Side-chain swaps in a minibinder against an acylphosphatase

The target was an acylphosphatase from Streptococcaceae: MFKIKVIVSGRVQGVGFRYFVIMIARELDILGRVWNNDDGTVGIYAQSSQREKLDQFISIIRGEKSGKRKLPMFAKVSYVDATPTHFEDFVDFNIKY

The starting design was a helical minibinder of 81 residues: DLTEEEIAEKTAETIKILIIIIKGLPKANKPQLIDPYKELQKNKKAYKKHPIMSKAIKIVIPIVEKFLRKKGLEKVIKKYQ

Modelled complex:
């Protein structure tokens, strides 16, 4: 399992961005969690047995114009930091409370 | 500056998100009802000028409120509406 922690900066809270992340993760069979940080960023734990799926996930979350998926209307991503990490395996992808 | 095509694509993605929220409601615990309600109320403000999305969000909000009331969370409705 490849495991990353992702921090997303921009206009990413209160605009449906976490639910967009859930939708994309489930489509790519990515397991993990997504949450809002107090500093206005969004955190993500993501795991996959396929590195390519994680690369696709990060590309979509960045909102790159060449990508086939568009961010929600008022979401805007300024920066994405993805770092290899360790966490106990997840069995689904949901919001972390 | 978004094209008509980009607006339609982003609208479609947002409608898919609303469907995910609705599909999760029957098995949702209290945090899983409160969180999407807060998000929907913020989205209602953000999408005020978007007729299709504003209507879609306004349809979903009462559905979530029904489940909140079933869990005794009427105070949450008063707080965030």
């Amino acid at each position: 399992m490849f495991k990353i922690k992702v921090i997303v900066s921009g206009r990413v809270q209160g605009v449906g961005f976490r639910y967009f992340v859930i939708m994309i993760a489930r489509e790519l069979d990515i397991l993990g969690r997504v949450w809002n940080n107090d500093d206005g960023t969004v955190g993500i734990y993501a795991q996959s047995s396929q590195r390519e799926k994680l690369d696709q996930f990060i590309s979509i979350i960045r909102g790159e114009k060449s990508g086939k998926r568009k961010l929600p209307m008022f979401a805007k991503v300024s920066y994405v930091d993805a770092t290899p990490t360790h966490f106990e395996d997840f069995v689904d992808f949901n919001i972390k409370y | 500056d978004l094209t008509e095509e980009e607006i339609a694509e982003k609208t479609a993605e947002t409608i898919k998100i609303l469907i995910i929220i609705i599909k999760g409601l029957p098995k949702a615990n209290k945090p899983q009802l409160i969180d999407p309600y807060k998000e929907l109320q913020k989205n209602k403000k953000a999408y005020k000028k978007h007729p299709i999305m504003s209507k879609a969000i306004k349809i979903v909000i009462p559905i979530v409120e029904k489940f909140l009331r079933k869990k005794g969370l009427e105070k949450v409705i008063k707080k965030y509406q």

The site centered on a target loop, Gly14 to Gly16, and the following helix, which carried Arg18, Tyr19, Phe20, Ile22, Met23 and Arg26. It was flanked by the target's Ile95 and Tyr97 and by a loop including Arg69 to Phe74. The binder met this surface mainly with its first two helices. All structures and binding outcomes described here were computer predictions rather than measurements.

Each candidate made one swap in the working design, the best design up to that point. The first was I7K, in helix 1, where the isoleucine had rested against the target's Met73. Placed in the starting design, it left predicted binding about where it was and was not kept. Lysine reached Met73 too, probably because its long hydrocarbon stem could stand in for isoleucine.

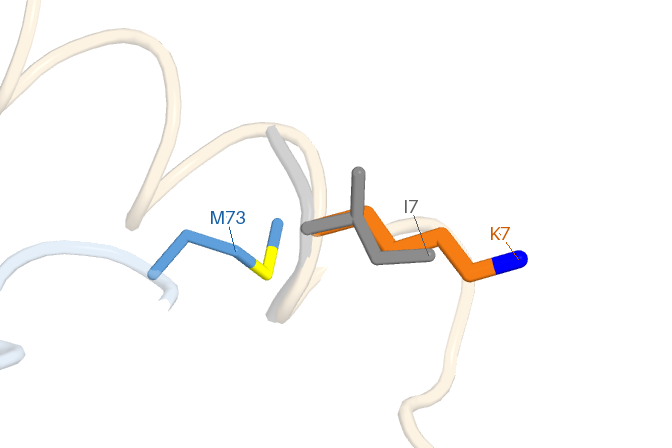
I7K beside the target's Met73, with the old side chain in gray, the new one in orange and the target in blue. The close-ups each come from a single predicted structure, whose polar contacts are dashed; some don't hold up in repeat predictions, and the text doesn't count them.

Q32L replaced a helix 2 glutamine that lay against the target's Tyr97. In this variant, the predicted interaction was greatly weakened. The binder could not be placed reliably, so there were no new contacts from which to read a cause.

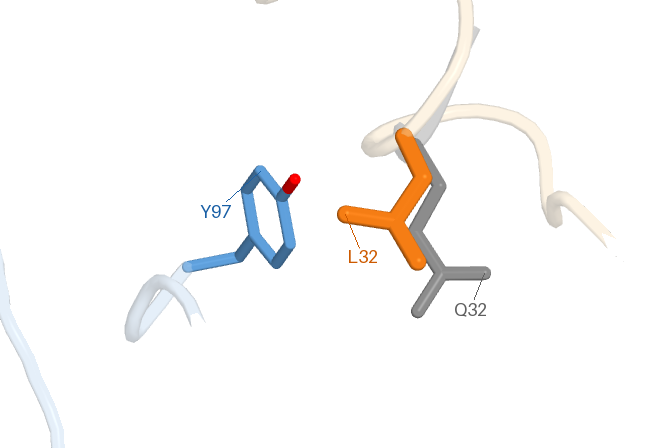
Q32L laid onto the earlier design's pose, with the target's Tyr97.

E39H changed a helix 2 glutamate with several roles on the target: it touched Gly14, Gly16 and Tyr19, hydrogen-bonded to the backbone of Val15 and Gly16, and formed a salt bridge with Arg18. The swap was predicted to be a setback. Histidine only grazed Gly14 and Arg18, and the binder's Ile7 and Asn43 lost their target contacts. A carboxylate suits backbone NH groups beside an arginine, and a mostly neutral ring was probably a poor substitute.

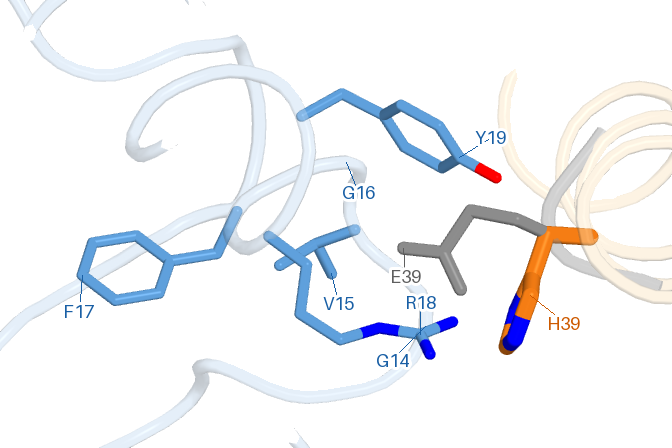
E39H with the target's residues Gly14 through Tyr19.

I17L exchanged one isomer for another in helix 1, where isoleucine had nestled against the target's Tyr19, Phe20 and Pro72. When this candidate was examined, computed binding was diminished. Leucine kept those neighbors and added Gly16 and Met23, so the contacts did not explain the loss. Touching more residues need not mean fitting them better.

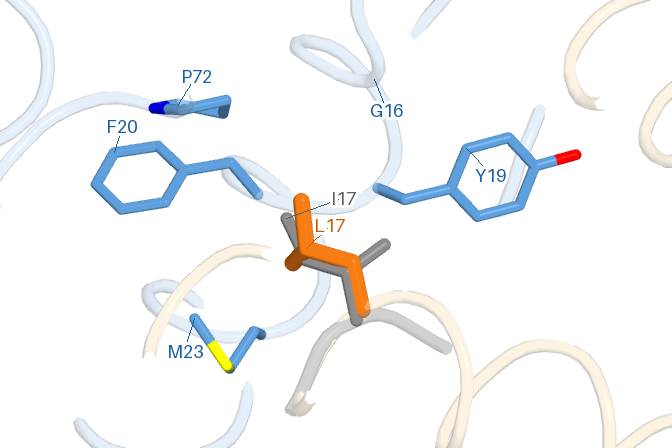
I17L among the target's Gly16, Tyr19, Phe20, Met23 and Pro72.

K16F removed a helix 1 lysine that leaned on the target's Met23 and sat near the like charge of its Arg69. After the swap, the binder showed a large loss in predicted affinity. Phenylalanine still met Met23, and the binder's Glu13 gained contact with the target's Phe20 and Met23, while its Ile7 left Met73. Relief of charge repulsion might have been expected to help, but perhaps the rigid ring shifted the helix unfavorably.

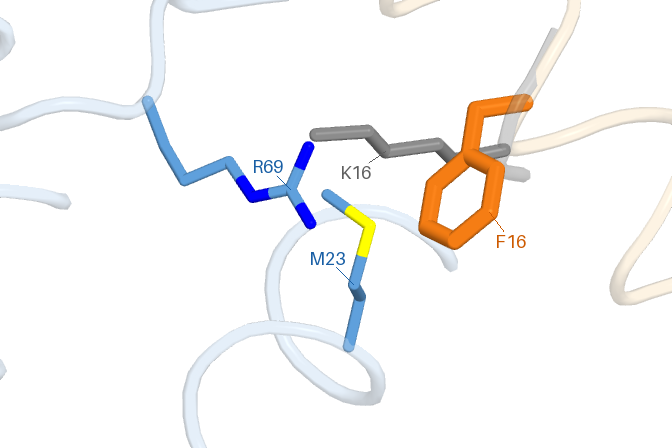
K16F with the target's Met23 and Arg69.

Q32M returned to the glutamine beside the target's Tyr97. Placed in the working design, it shifted modelled binding sharply for the worse. As with leucine, no dependable bound arrangement emerged. Together these hydrophobic replacements suggested that glutamine's polar amide mattered, although its contact with Tyr97 did not show why.

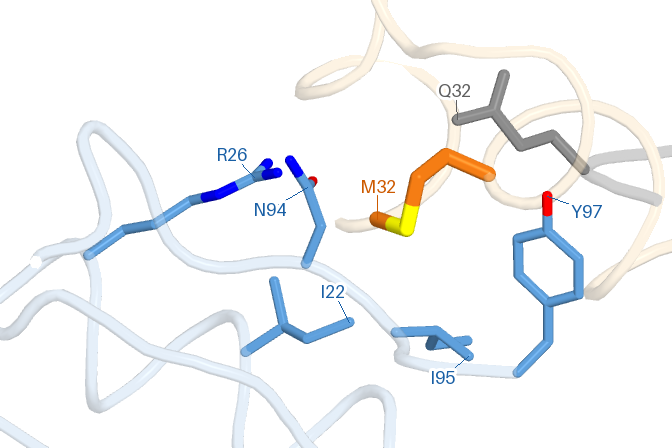
Q32M with the target's Ile22, Arg26, Asn94, Ile95 and Tyr97.

H50V altered a binder loop histidine that only brushed the target's Met73. In this variant, the predicted interaction was preserved. Valine settled against Met73, as did the binder's Leu2, but this added packing seemed to count for little. The starting sequence remained the working design.

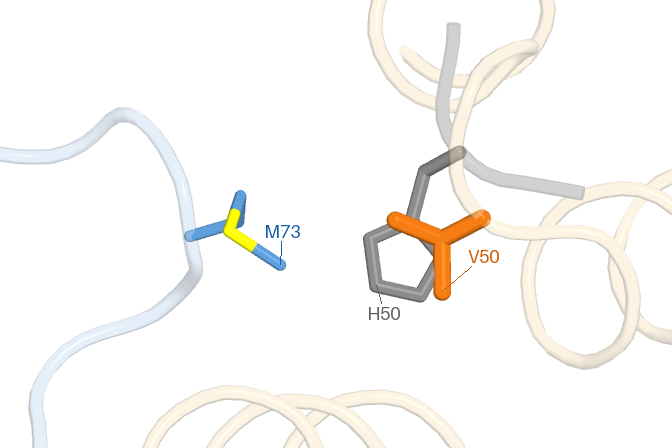
H50V next to the target's Met73.

I20F put an aromatic ring in helix 1, where isoleucine had touched the target's Met23. It was predicted to be a large improvement and entered the working design. The ring spread across the target's Tyr19, Ile22 and Met23. The binder's Glu13 gained the target's Phe20 and Pro72, and its Ile17 gained Met23, while its Lys10, Lys16 and Ala46 lost contacts with the target's Leu71, Met23 and Phe74, respectively. The benefit may have come from the ring's wider reach, or from the helix settling differently once the branched isoleucine was gone.

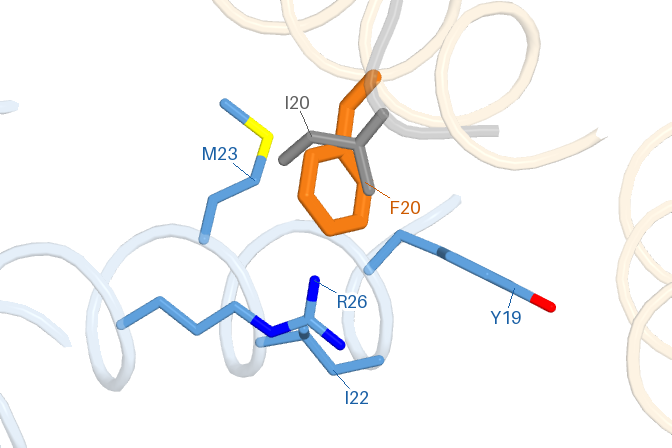
I20F with the target's Tyr19, Ile22, Met23 and Arg26.

L2P changed a leucine in the binder's opening loop that had scarcely reached the target's Met73. On examination, computed binding was essentially unaffected, and leucine stayed. Proline made no lasting target contact, and there had probably been little to lose.

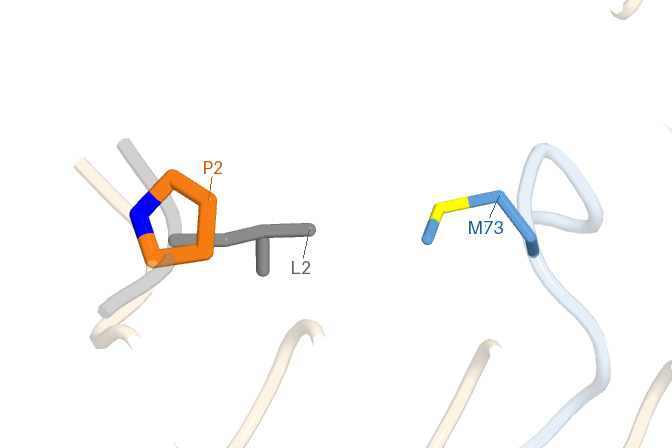
L2P with the target's Met73.

D35N neutralized a helix 2 aspartate that formed a salt bridge with the target's Arg18, hydrogen-bonded to Tyr19 and lay against Tyr97. After it, predicted affinity fell far below that of the working design. Asparagine kept only Tyr97, and the binder's Lys42 and Asn43 lost their hold on the target's Gly14 and Val15 loop. Since the two side chains are nearly the same size, the carboxylate's charge and hydrogen bonding were the likely requirement.

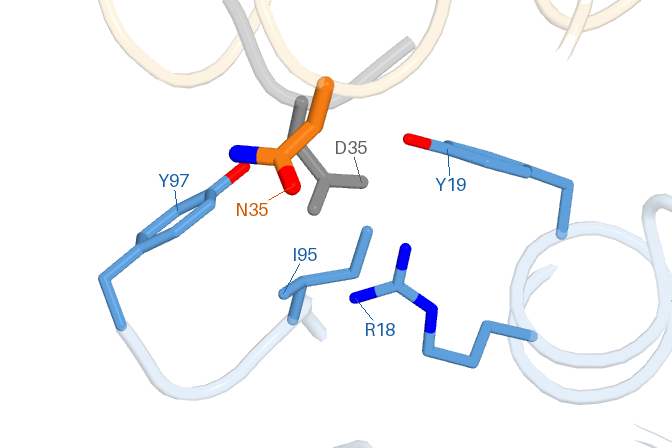
D35N with the target's Arg18, Tyr19, Ile95 and Tyr97.

M53L lay in helix 3, where methionine had made no consistent contact with the target. Placed in the working design, it shifted predicted binding favorably and was carried forward. Leucine met the target's Met73 and Phe74, and the binder's Ala46 regained Phe74. Covering this hydrophobic patch apparently outweighed the losses: the binder's Glu39 left the target's Tyr19, and its Asn43 and Tyr47 gave up hydrogen bonds to the target backbone.

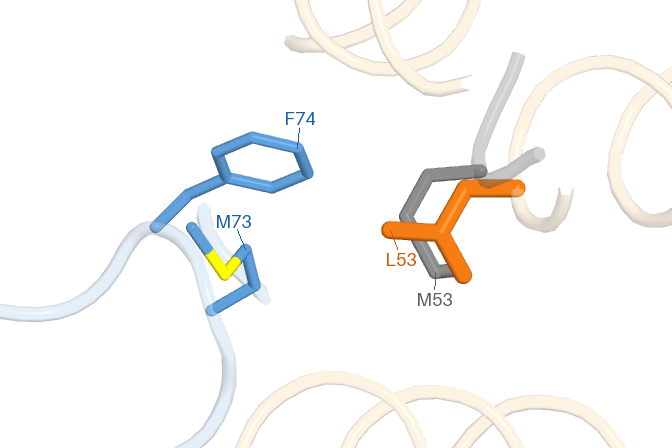
M53L beside the target's Met73 and Phe74.

N43M lengthened a helix 2 side chain that had rested on the target's Val15. In this variant, the modelled interaction was strengthened, and the swap joined I20F and M53L. Methionine lay over Val15 and Gly16, and its backbone hydrogen-bonded to that of Gly14. Among other adjustments, the binder's Tyr47 bonded to the Val15 backbone and its Glu39 recovered the target's Tyr19, which its Ile17 lost. A flexible nonpolar chain probably suited the valine's surface better than a short amide.

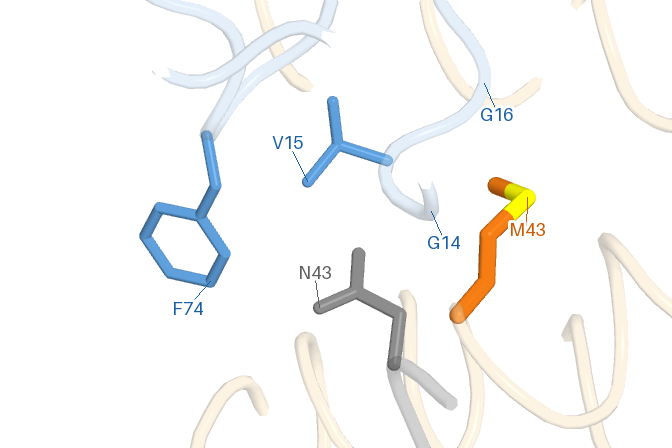
N43M with the target's Gly14, Val15, Gly16 and Phe74.

F20G removed the binder's ring from the target's Tyr19, Ile22 and Met23. The prediction made it a wash, and phenylalanine stayed. Glycine held no stable contact, but the binder's Lys16 returned to Met23 and its Ile17 moved from Met23 to Tyr19. These neighbors may have compensated. The ring was dispensable in this background, so the earlier gain may have owed much to removing isoleucine.

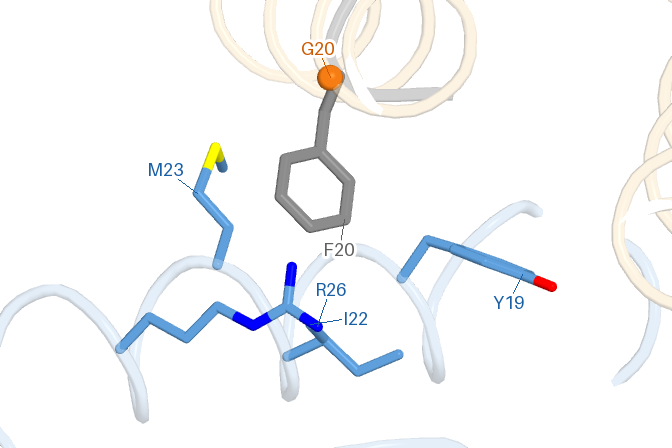
F20G with the target's Tyr19, Ile22, Met23 and Arg26.

K42L took the charge from a helix 2 residue that touched the target's Gly14. When it was examined, predicted binding was about unchanged, and the swap was set aside. Leucine touched Gly14 as well, suggesting that this contact did not need lysine's amino group.

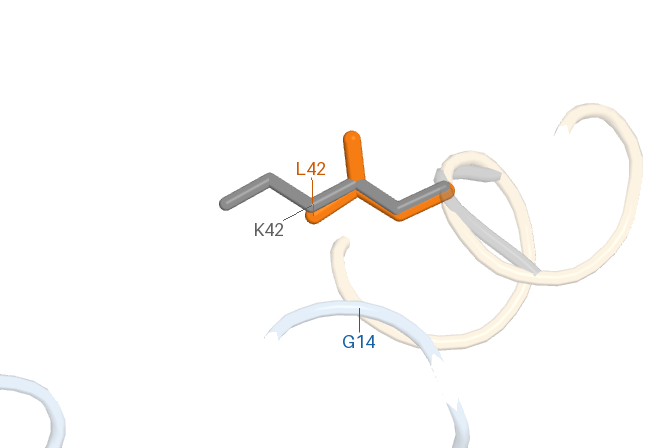
K42L next to the target's Gly14.

P36A replaced a helix 2 proline that sat against the target's Tyr19. Afterward, the binder showed parity in computed affinity with the working design, which kept its proline. The alanine backbone hydrogen-bonded to Tyr19, and the binder's Phe20 reached the target's Arg26. The new interactions seemed to be an even trade for the old packing.

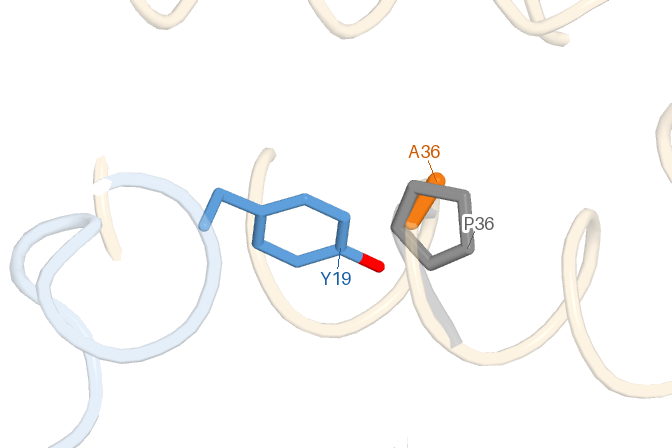
P36A beside the target's Tyr19.

I7M revisited the helix 1 isoleucine on the target's Met73. Placed in the working design, it left modelled binding much as it was and was not adopted. The new methionine only skimmed Met73, while the binder's Phe20 again reached the target's Arg26. Taken with I7K, this suggested a tolerant position.

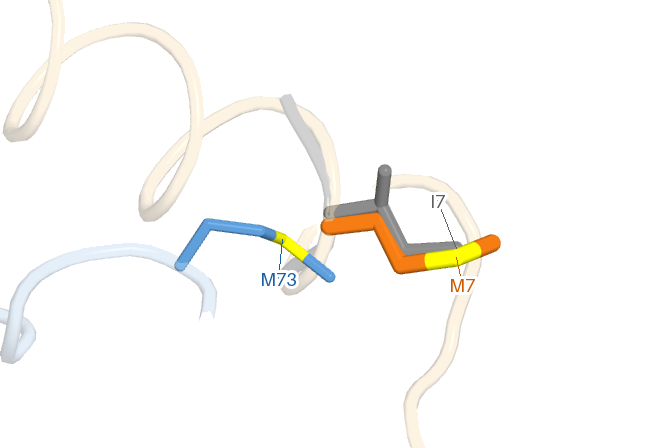
I7M with the target's Met73.

P31L changed a helix 2 proline that lay on the target's Tyr97. In this variant, the predicted interaction was maintained, and proline stayed. Leucine made the same contact, so either nonpolar side chain appeared adequate, in contrast to the sensitivity of the binder's neighboring Gln32.

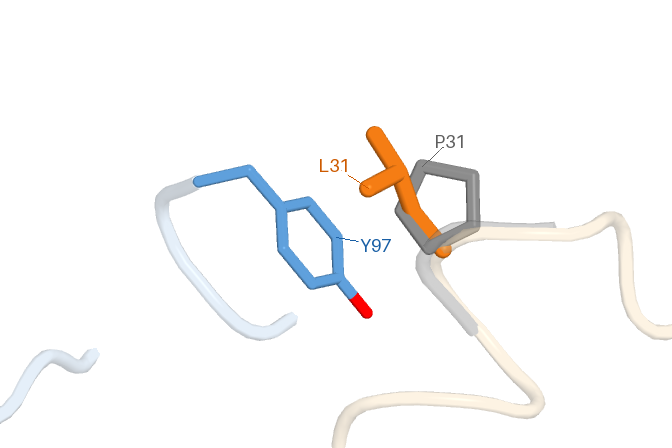
P31L next to the target's Tyr97.

E39K reversed the charge of the glutamate that bonded to the target's backbone from Gly14 to Gly16, touched Tyr19 and paired with Arg18. It was predicted to be a severe setback. No trustworthy placement of the binder was found. Lysine's amino group cannot accept those hydrogen bonds and would probably repel Arg18, a reading consistent with the milder loss from histidine.

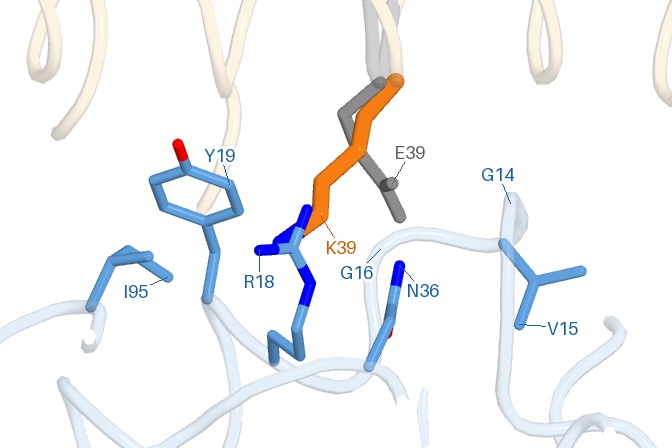
E39K laid onto the earlier design's pose, with target residues including Gly14, Val15, Gly16, Arg18 and Tyr19.

F20Y added a hydroxyl to the binder ring that covered the target's Tyr19, Ile22 and Met23. On examination, computed binding was little affected, and the swap was not kept. Tyrosine retained Met23 and hydrogen-bonded to the target's Arg26, which perhaps offset the packing lost on Tyr19 and Ile22.

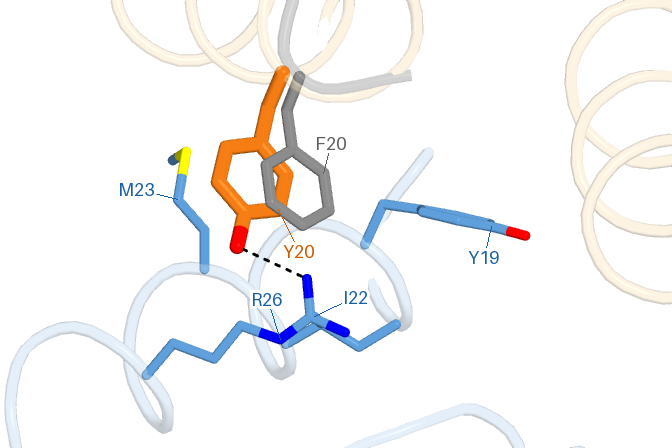
F20Y with the target's Tyr19, Ile22, Met23 and Arg26.

The best design overall carried I20F, N43M and M53L. Its interface was modelled with confidence, and it was predicted to bind far better than the start. Its sequence was: DLTEEEIAEKTAETIKILIFIIKGLPKANKPQLIDPYKELQKMKKAYKKHPILSKAIKIVIPIVEKFLRKKGLEKVIKKYQ

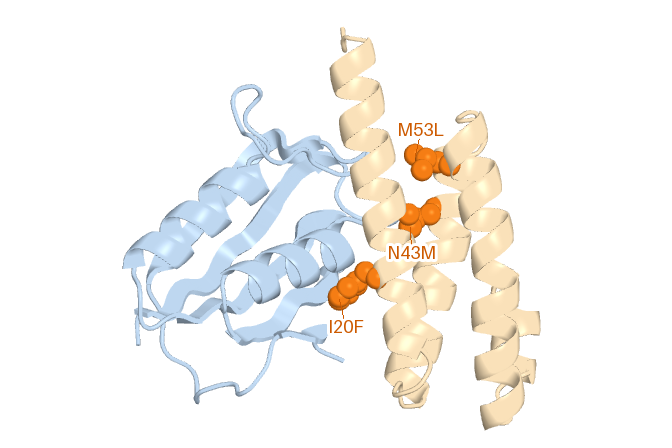
The whole final complex, with the target in pale blue, the binder in pale orange and the side chains that differ from the start as orange spheres.

Above all, the predictions favored a binder with acidic side chains on helix 2. Asp35 and Glu39 shared the target's Arg18, with the former also bonding to its Tyr19 and the latter to its backbone from Gly14 to Gly16. Beside this polar anchor they favored nonpolar cover: the binder's Met43 over the target's Val15, its Leu53 by the target's Met73, and its Ile17 against the target's Phe20, Met23 and Pro72. At binder position 20, phenylalanine was much preferred to isoleucine, although glycine and tyrosine did about as well as phenylalanine in the final background.

Binder positions 2, 7, 31, 36, 42 and 50 tolerated the swaps tried. The changes to avoid, by these predictions, were removing or reversing the negative charges of the anchor, making Gln32 hydrophobic, putting phenylalanine in place of Lys16, and treating leucine as interchangeable with Ile17.